Scientist: The target is UPF0102 protein DCC54_13245 from Chloroflexota: MRTQQRVGRWGEQAAAEYLEKKGCQILERNFRAERGEVDIIARQDNVLIFVEVKARSSNRYGYPEYSVSPQKRRRLLSAAEKYVLAHPEFSAWRVDVIAVEGETGEAKIVHFENTVEEGSGE

The starting nanobody is: QVQLQESGGGLVQAGGSLRLSCTTSGFISSVLMYSWFRQAPGEEREFVGRIFTSDDITRYADSVKGRFTISRDNAKNTFYLQMNSLKTEDTAVYYCAALARGRSSLYWGQGTQVTVSS

Backbone model:
């Protein structure tokens, strides 16, 4: 049985490679702010993409969770906000979930764009 | 929903000064920072400067440091870009923008043209 740490690192690497093949530039991994963290920060043109990676070693199917818990959502958005404020040259950002399923070497990638929504702010 | 409207653009000689205004309305209590961008023809839109709403701390692009200043007048829901020592390369459409809490992109104004003649 694979450890969760090893599966997490494999899944994060698979997600990063997927993003690069889509034309994104990886800016940071495992970004930590005081009240949150983000697995991958990437850019495409002038848009920042904050990515939560959900990786599993088992062959469970379906899309178990595009969404994140309310607590995780708050932490993701808090970290993203801090990064965006520090990098005002970007004009847009989004928070994505990348689900990595399957075994090492045969990963299935499912990319859910803008799936951690922040609402209108009003 | 935050609305922004620029004004004060126009034609000015190199070395001159111009002050742009951005009047804001709507749910502005949610705004974390206001910013200015500009776009010259055939170029990508570029960052000029920003001001945080919490403490009025400013930051500027290197190309405008020392020449441009951002300030706010909260009683009028307006922020400004004072542009001094203008150069022909400052010619662009200038946009004001707002980052609101919970939004994934900036709110934008319509833009105002600044033309600097030699």
């Amino acid at each position: 049985m694979r450890t969760q740490q090893r599966v997490g690192r494999w899944g994060e690497q698979a997600a990063a490679e997927y993003l690069e093949k889509k034309g994104c530039q990886i800016l940071e991994r495992n970004f930590r702010a005081e009240r949150g963290e983000v697995d991958i920060i990437a850019r495409q043109d002038n848009v920042l993409i904050f990515v939560e990676v959900k990786a599993r070693s088992s062959n469970r199917y379906g899309y178990p969770e595009y969404s994140v818990s309310p607590q995780k959502r708050r932490r993701l958005l808090s970290a993203a906000e801090k990064y965006v404020l520090a990098h005002p040259e970007f004009s847009a950002w989004r928070v994505d979930v990348i689900a990595v399923e399957g075994e090492t070497g045969e990963a299935k990638i499912v990319h859910f764009e803008n799936t951690v929504e922040e609402g209108s702010g009003e | 929903q935050v609305q922004l409207q620029e004004s004060g653009g126009g034609l000015v000689q190199a070395g001159g000064s111009l002050r742009l205004s951005c009047t804001t309305s709507g749910f502005i209590s949610s705004v974390l920072m206001y910013s200015w961008f500009r776009q010259a023809p055939g170029e990508e839109r570029e960052f000029v400067g920003r001001i945080f709403t919490s403490d009025d701390i400013t930051r500027y692009a290197d190309s405008v440091k020392g020449r441009f200043t951002i300030s706010r007048d909260n009683a009028k829901n307006t922020f400004y870009l004072q542009m001094n020592s203008l150069k022909t390369e400052d010619t662009a459409v200038y946009y004001c923008a707002a980052l609101a809490r919970g939004r994934s992109s900036l709110y934008w104004g319509q833009g105002t043209q600044v033309t600097v003649s030699s």

How does it sit?

Colleague: All the structures and binding outcomes here are computer predictions, not measurements. Numbering runs sequentially along each chain, without an antibody scheme, and residues are the nanobody's unless marked as the target's.

In CDR1, Leu32 rests against target Glu81, and Met33 against target Leu85 and Pro88. Framework Phe47 and CDR2's Arg50, Phe52 and Arg59 gather around the same helix end and adjoining loop. In CDR3, Leu99 touches target Leu85 and Trp93, while Ser104 and Leu106 make backbone hydrogen bonds with target Trp93 and Ser91, respectively.

Scientist: What does p.Ser105Gly do?

Colleague: Computed binding goes up, and this mutant becomes the baseline. Serine lies against target Ala92, whereas glycine pairs its backbone with target Trp93, in a strand. Losing the side chain probably lets the backbones approach. Framework Phe37 also gains contact with target Phe90.

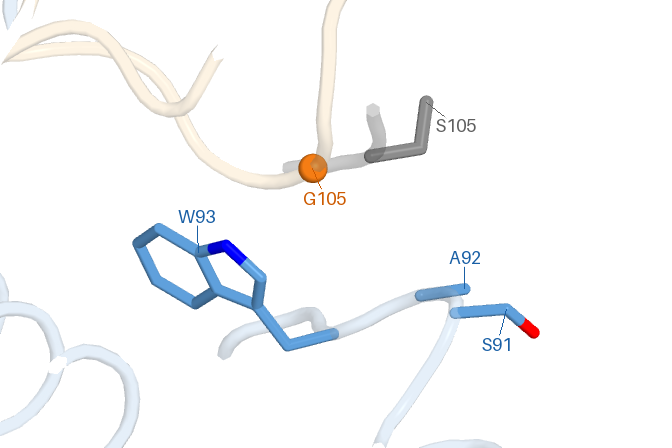
The p.Ser105Gly site beside target Ala92 and Trp93, with the old side chain gray, the new residue orange and the target blue. Throughout, dashed lines are the polar contacts of just the one model drawn; the discussion ignores those that don't recur across predictions.

Scientist: And p.Leu99Tyr + p.Leu106Thr?

Colleague: That ranks far worse, with no reliable placement. Leu99 sits against target Val84, Leu85 and Trp93, and Leu106 against target Ser91. Tyrosine may crowd that hydrophobic patch, though threonine could also be responsible.

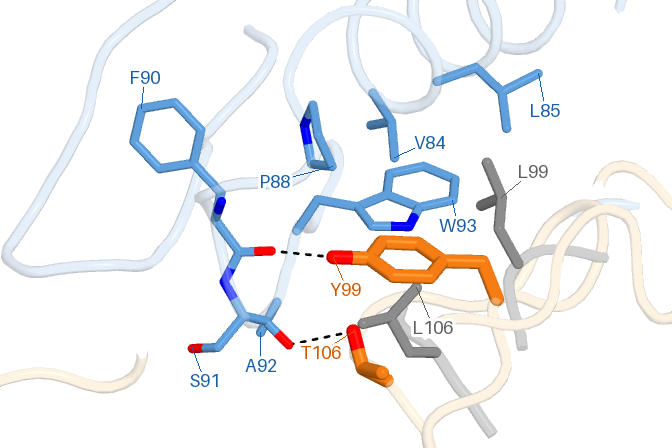
Substitutions p.Leu99Tyr + p.Leu106Thr with target Val84, Leu85, Ser91 and Trp93.

Scientist: What about p.Ser104Gly + p.Gly105Ser?

Colleague: It scores far below the baseline, and its pose is uncertain. It removes the serine that hydrogen-bonds to target Asn114 and Glu117 and undoes the favored glycine, so the glycine's exact position seems to matter.

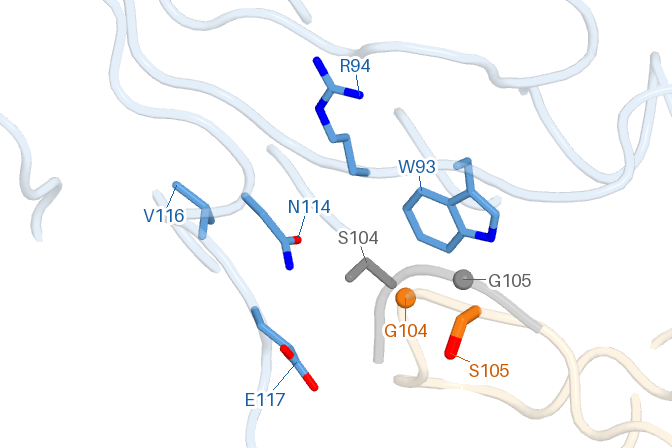
Substitutions p.Ser104Gly + p.Gly105Ser with target Trp93, Asn114 and Glu117.

Scientist: How does p.Ala100Asp fare?

Colleague: Computed binding drops sharply, leaving no dependable pose. This CDR3 alanine only grazes target Glu81. Aspartate might repel that glutamate or distort the loop.

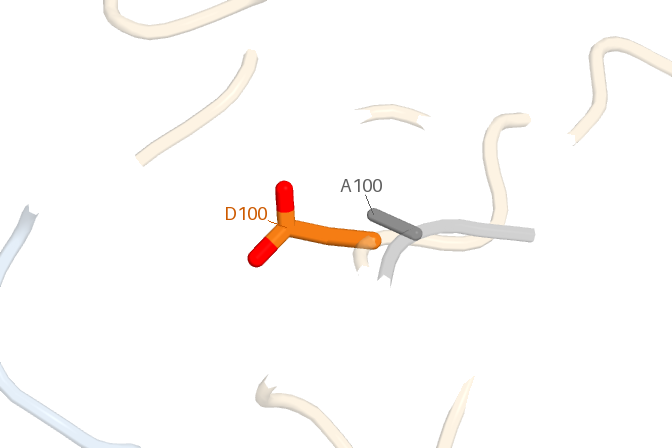
The p.Ala100Asp site, with no target residue close enough to draw.

Scientist: And p.Leu32Tyr + p.Arg50Ile?

Colleague: The calculation strongly disfavors it and cannot settle on a complex. Leu32 meets target Glu81 and Leu85, and Arg50 meets target Pro88. Either a bulky ring or a shorter, branched chain could spoil that fit.

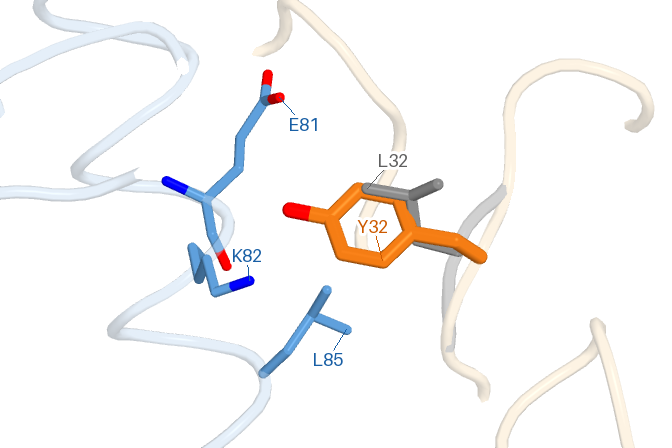
Substitution p.Leu32Tyr, laid onto the earlier pose, with target Glu81 and Leu85.

Scientist: What happens with p.Ser104Thr?

Colleague: It ranks worse. Threonine keeps contact with target Trp93 but loses the bonds to target Asn114 and Glu117, and Gly105's backbone pairing disappears. The extra methyl may nudge the loop out of alignment.

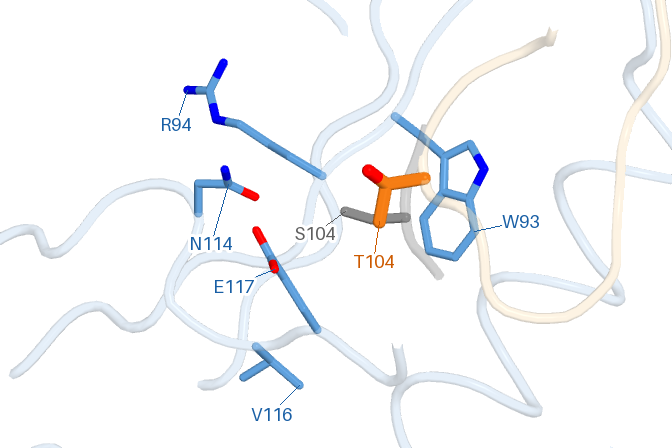
Substitution p.Ser104Thr with target Trp93, Asn114 and Glu117.

Scientist: And p.Met33Phe?

Colleague: Computed binding falls steeply, with no trustworthy pose. Flexible methionine lies across target Leu85 and Pro88, where a rigid ring probably cannot adapt.

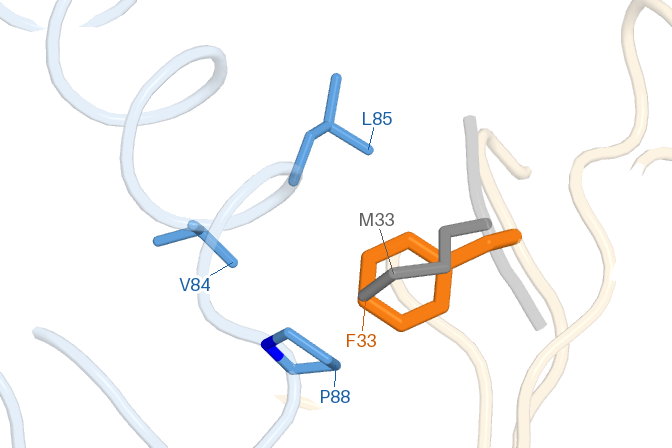
Substitution p.Met33Phe with target Leu85 and Pro88.

Scientist: How about p.Leu106Arg?

Colleague: It scores far below the baseline. Leucine's contact with target Ser91 gives way to hydrogen bonds to the backbone of target Pro88 and Phe90, while Leu99 loses target Leu85. The new bonds apparently cannot repay the lost packing.

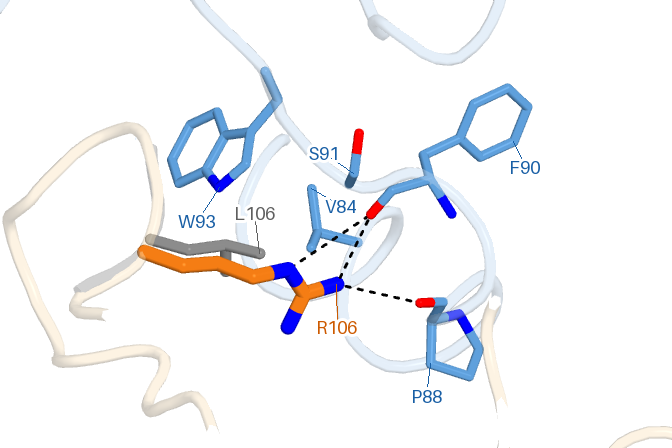
Substitution p.Leu106Arg with target Pro88, Phe90 and Ser91.

Scientist: And p.Arg50Ile + p.Leu106Ile?

Colleague: That is heavily disfavored, and the nanobody has no clear placement. Branching near the backbone may disturb packing on target Pro88 or Ser91, but the two effects cannot be separated.

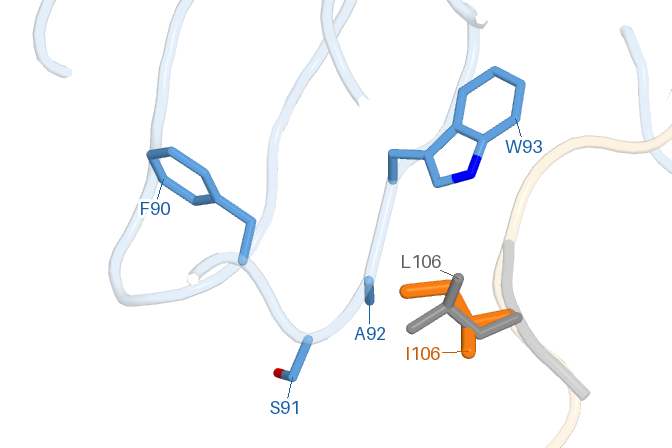
Substitution p.Leu106Ile with target Ser91 and Trp93.

Scientist: What does p.Arg101Tyr + p.Gly102Leu give?

Colleague: A far worse rank, without a convincing pose. In the baseline's CDR3, Arg101 skims target Glu81 and Gly102's backbone hydrogen-bonds to it. The substitutions may disrupt the loop shape behind that bond.

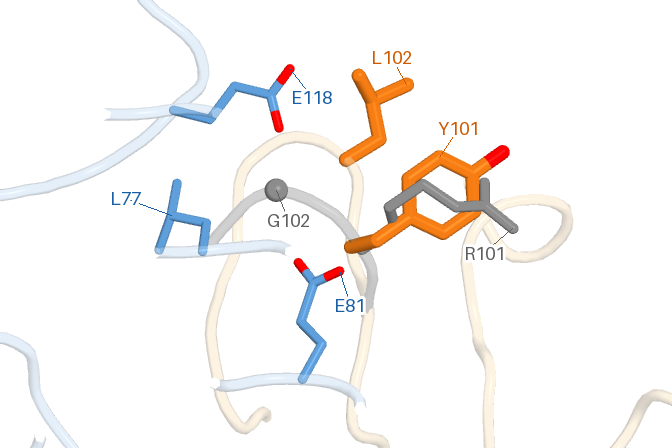
Substitutions p.Arg101Tyr + p.Gly102Leu, laid onto the earlier pose, with target Leu77 and Glu81.

Scientist: And p.Arg50Leu?

Colleague: Computed binding goes down. Leucine still touches target Pro88, but Arg59 loses its bond to the backbone of target Ala86. Arg50 may help position its neighbors as well as providing packing.

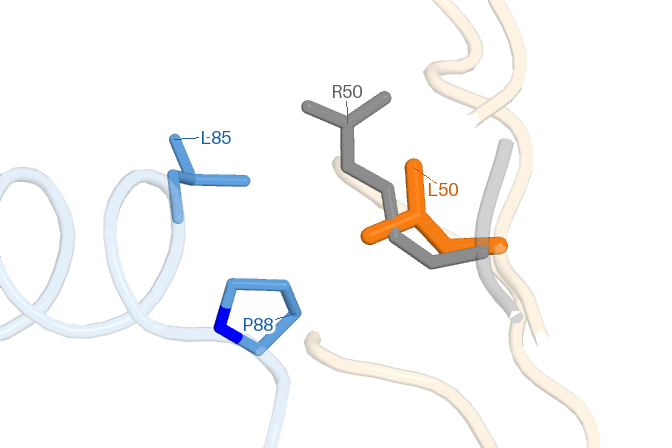
Substitution p.Arg50Leu with target Leu85 and Pro88.

Scientist: What about p.Gly105Phe?

Colleague: It ranks far worse, and no reliable complex emerges. A ring probably obstructs the close backbone approach to target Trp93.

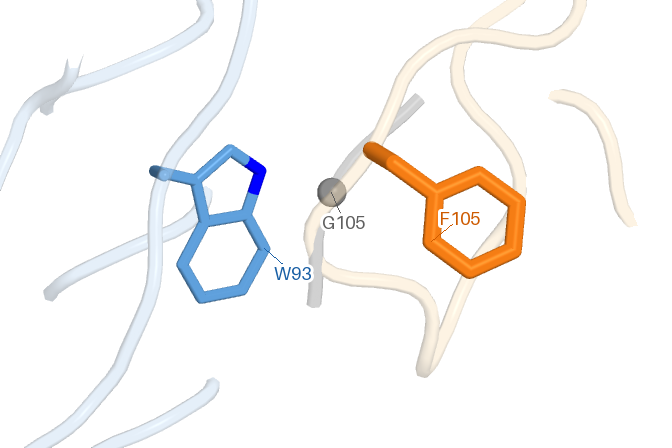
Substitution p.Gly105Phe with target Trp93.

Scientist: And p.Ser104Arg?

Colleague: It scores below the baseline. Arginine keeps contact with target Trp93 and Asn114, and Arg101 gains a salt bridge to target Glu81. However, the bond to target Glu117 goes and Phe37 loses target Phe90 and Ser91, which may outweigh the gains.

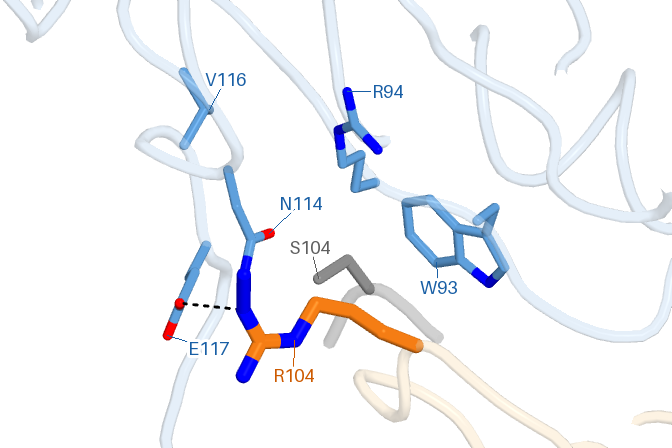
Substitution p.Ser104Arg with target Trp93, Asn114 and Glu117.

Scientist: How does p.Val31Thr + p.Gly105Arg do?

Colleague: The calculation strongly disfavors it, leaving the pose unresolved. Val31 in CDR1 has no consistent target contact, so arginine crowding target Trp93 is the likelier, though unproven, cause.

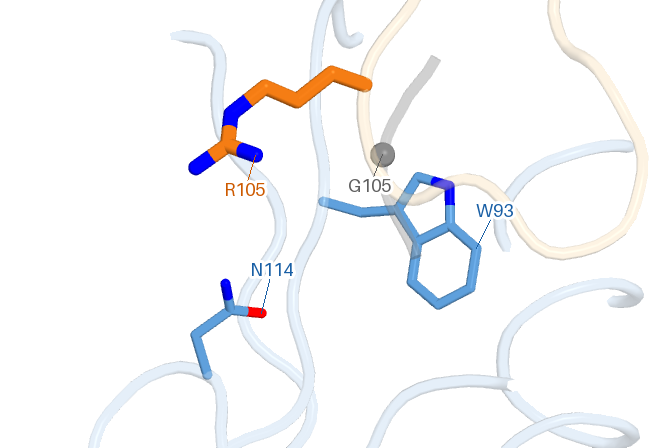
Substitution p.Gly105Arg with target Trp93 and Asn114.

Scientist: And p.Gly105Ala + p.Leu106Phe?

Colleague: Computed binding goes far down. Phenylalanine reaches beyond target Ser91 to target Val84, Ala92 and Trp93, but alanine lacks glycine's backbone bonds and Met33 loses target Pro88. Broader local packing seems to come at the expense of the overall fit.

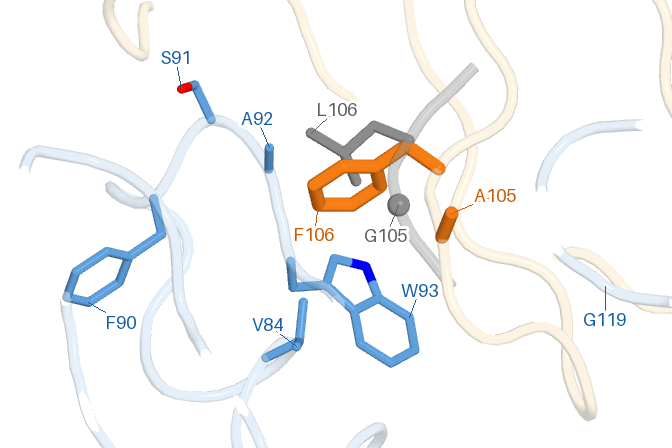
Substitutions p.Gly105Ala + p.Leu106Phe with target Val84, Ser91 and Trp93.

Scientist: What about p.Phe52Val + p.Arg103Met?

Colleague: It scores far above the baseline and replaces it. Valine largely gives up phenylalanine's contact with target Leu85, while Arg50 gains a bond to that residue's backbone, perhaps because there is more room. Methionine in CDR3, like the arginine before it, only brushes the target. These contacts don't fully explain so large a gain, and neither substitution can be credited alone.

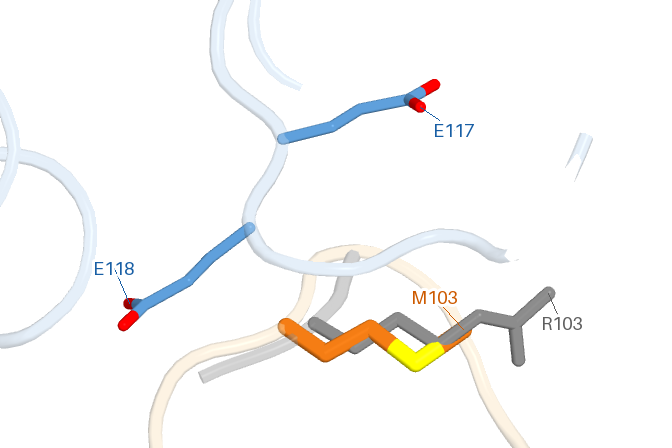
Substitution p.Arg103Met with target Glu117 and Glu118.

Scientist: And p.Arg101Tyr + p.Gly105Trp?

Colleague: It ranks far worse than the new baseline. Tyrosine settles against target Glu81 and tryptophan against target Glu117, but glycine's bonds to target Trp93 vanish and Phe37 leaves target Glu89 and Phe90. The added bulk probably shifts the interface.

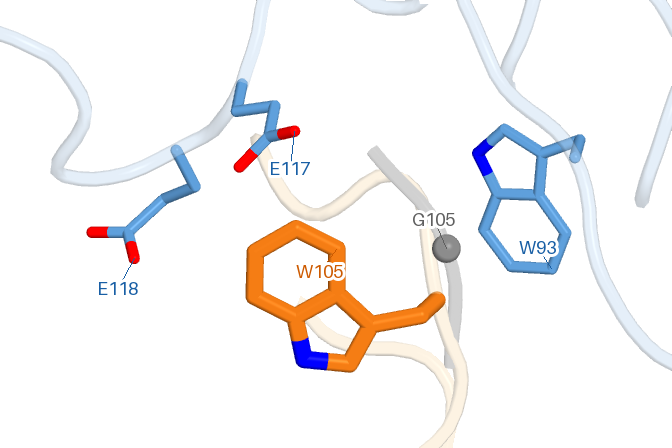
Substitution p.Gly105Trp with target Trp93 and Glu117.

Scientist: How about p.Arg59Leu + p.Ser104Tyr?

Colleague: Computed binding goes down. Tyrosine extends past target Trp93 to bond with the backbone of target Arg73 and Leu77. Leucine, though, cannot supply arginine's bond to target Ala86, and Gly105's backbone pairing is lost. Either loss could matter.

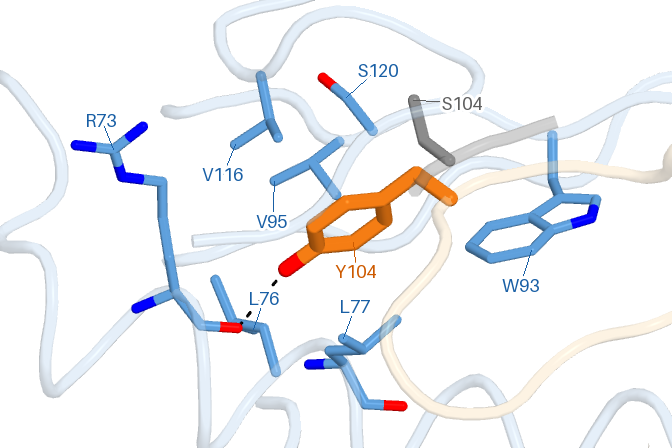
Substitution p.Ser104Tyr with target Arg73, Leu77 and Trp93.

Scientist: And p.Gly102His + p.Gly105Lys?

Colleague: It is disfavored. Histidine keeps the backbone bond to target Glu81 and adds a hydrogen bond to target Arg74. Lysine lies against target Glu118 instead of pairing with target Trp93, plausibly the costlier change.

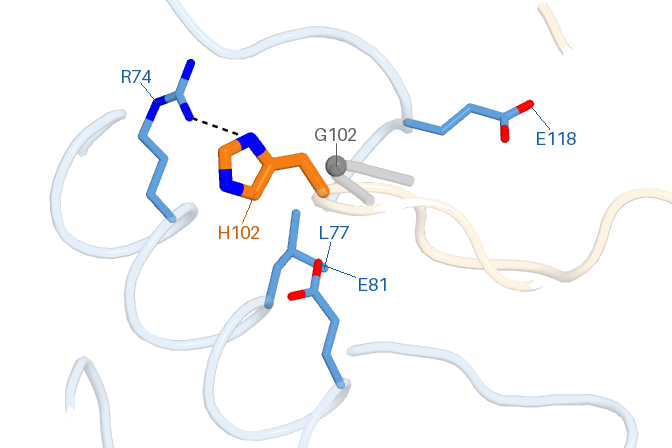
Substitution p.Gly102His with target Arg74 and Glu81.

Scientist: Which design ranks best overall?

Colleague: The one carrying p.Phe52Val + p.Arg103Met + p.Ser105Gly, which scores far above the start and has a confidently predicted interface: QVQLQESGGGLVQAGGSLRLSCTTSGFISSVLMYSWFRQAPGEEREFVGRIVTSDDITRYADSVKGRFTISRDNAKNTFYLQMNSLKTEDTAVYYCAALARGMSGLYWGQGTQVTVSS

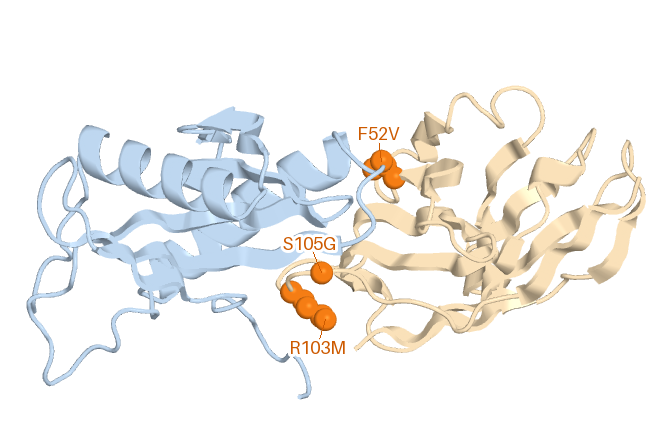
The final complex, with the target pale blue, the nanobody pale orange and side chains that differ from the start as orange spheres.

Scientist: So what does this target want from a binder?

Colleague: The predictions favor a CDR3 whose backbone pairs with target Trp93 through Gly105, and every mutant replacing that glycine ranks lower. Around it they favor a small serine at 104, leucine at 99 on target Val84, Leu85 and Trp93, and leucine at 106 on target Ser91.

At the target's helix end and loop, they favor flexible Met33, hydrogen-bonding arginines at 50 and 59, and aromatic contacts from framework Phe37 and Phe47, though those two are never varied. Val52 and Met103 are favored as a pair. The predictions argue against aspartate at 100, phenylalanine at 33, and larger side chains that add contacts at the cost of the backbone pairing or the existing packing.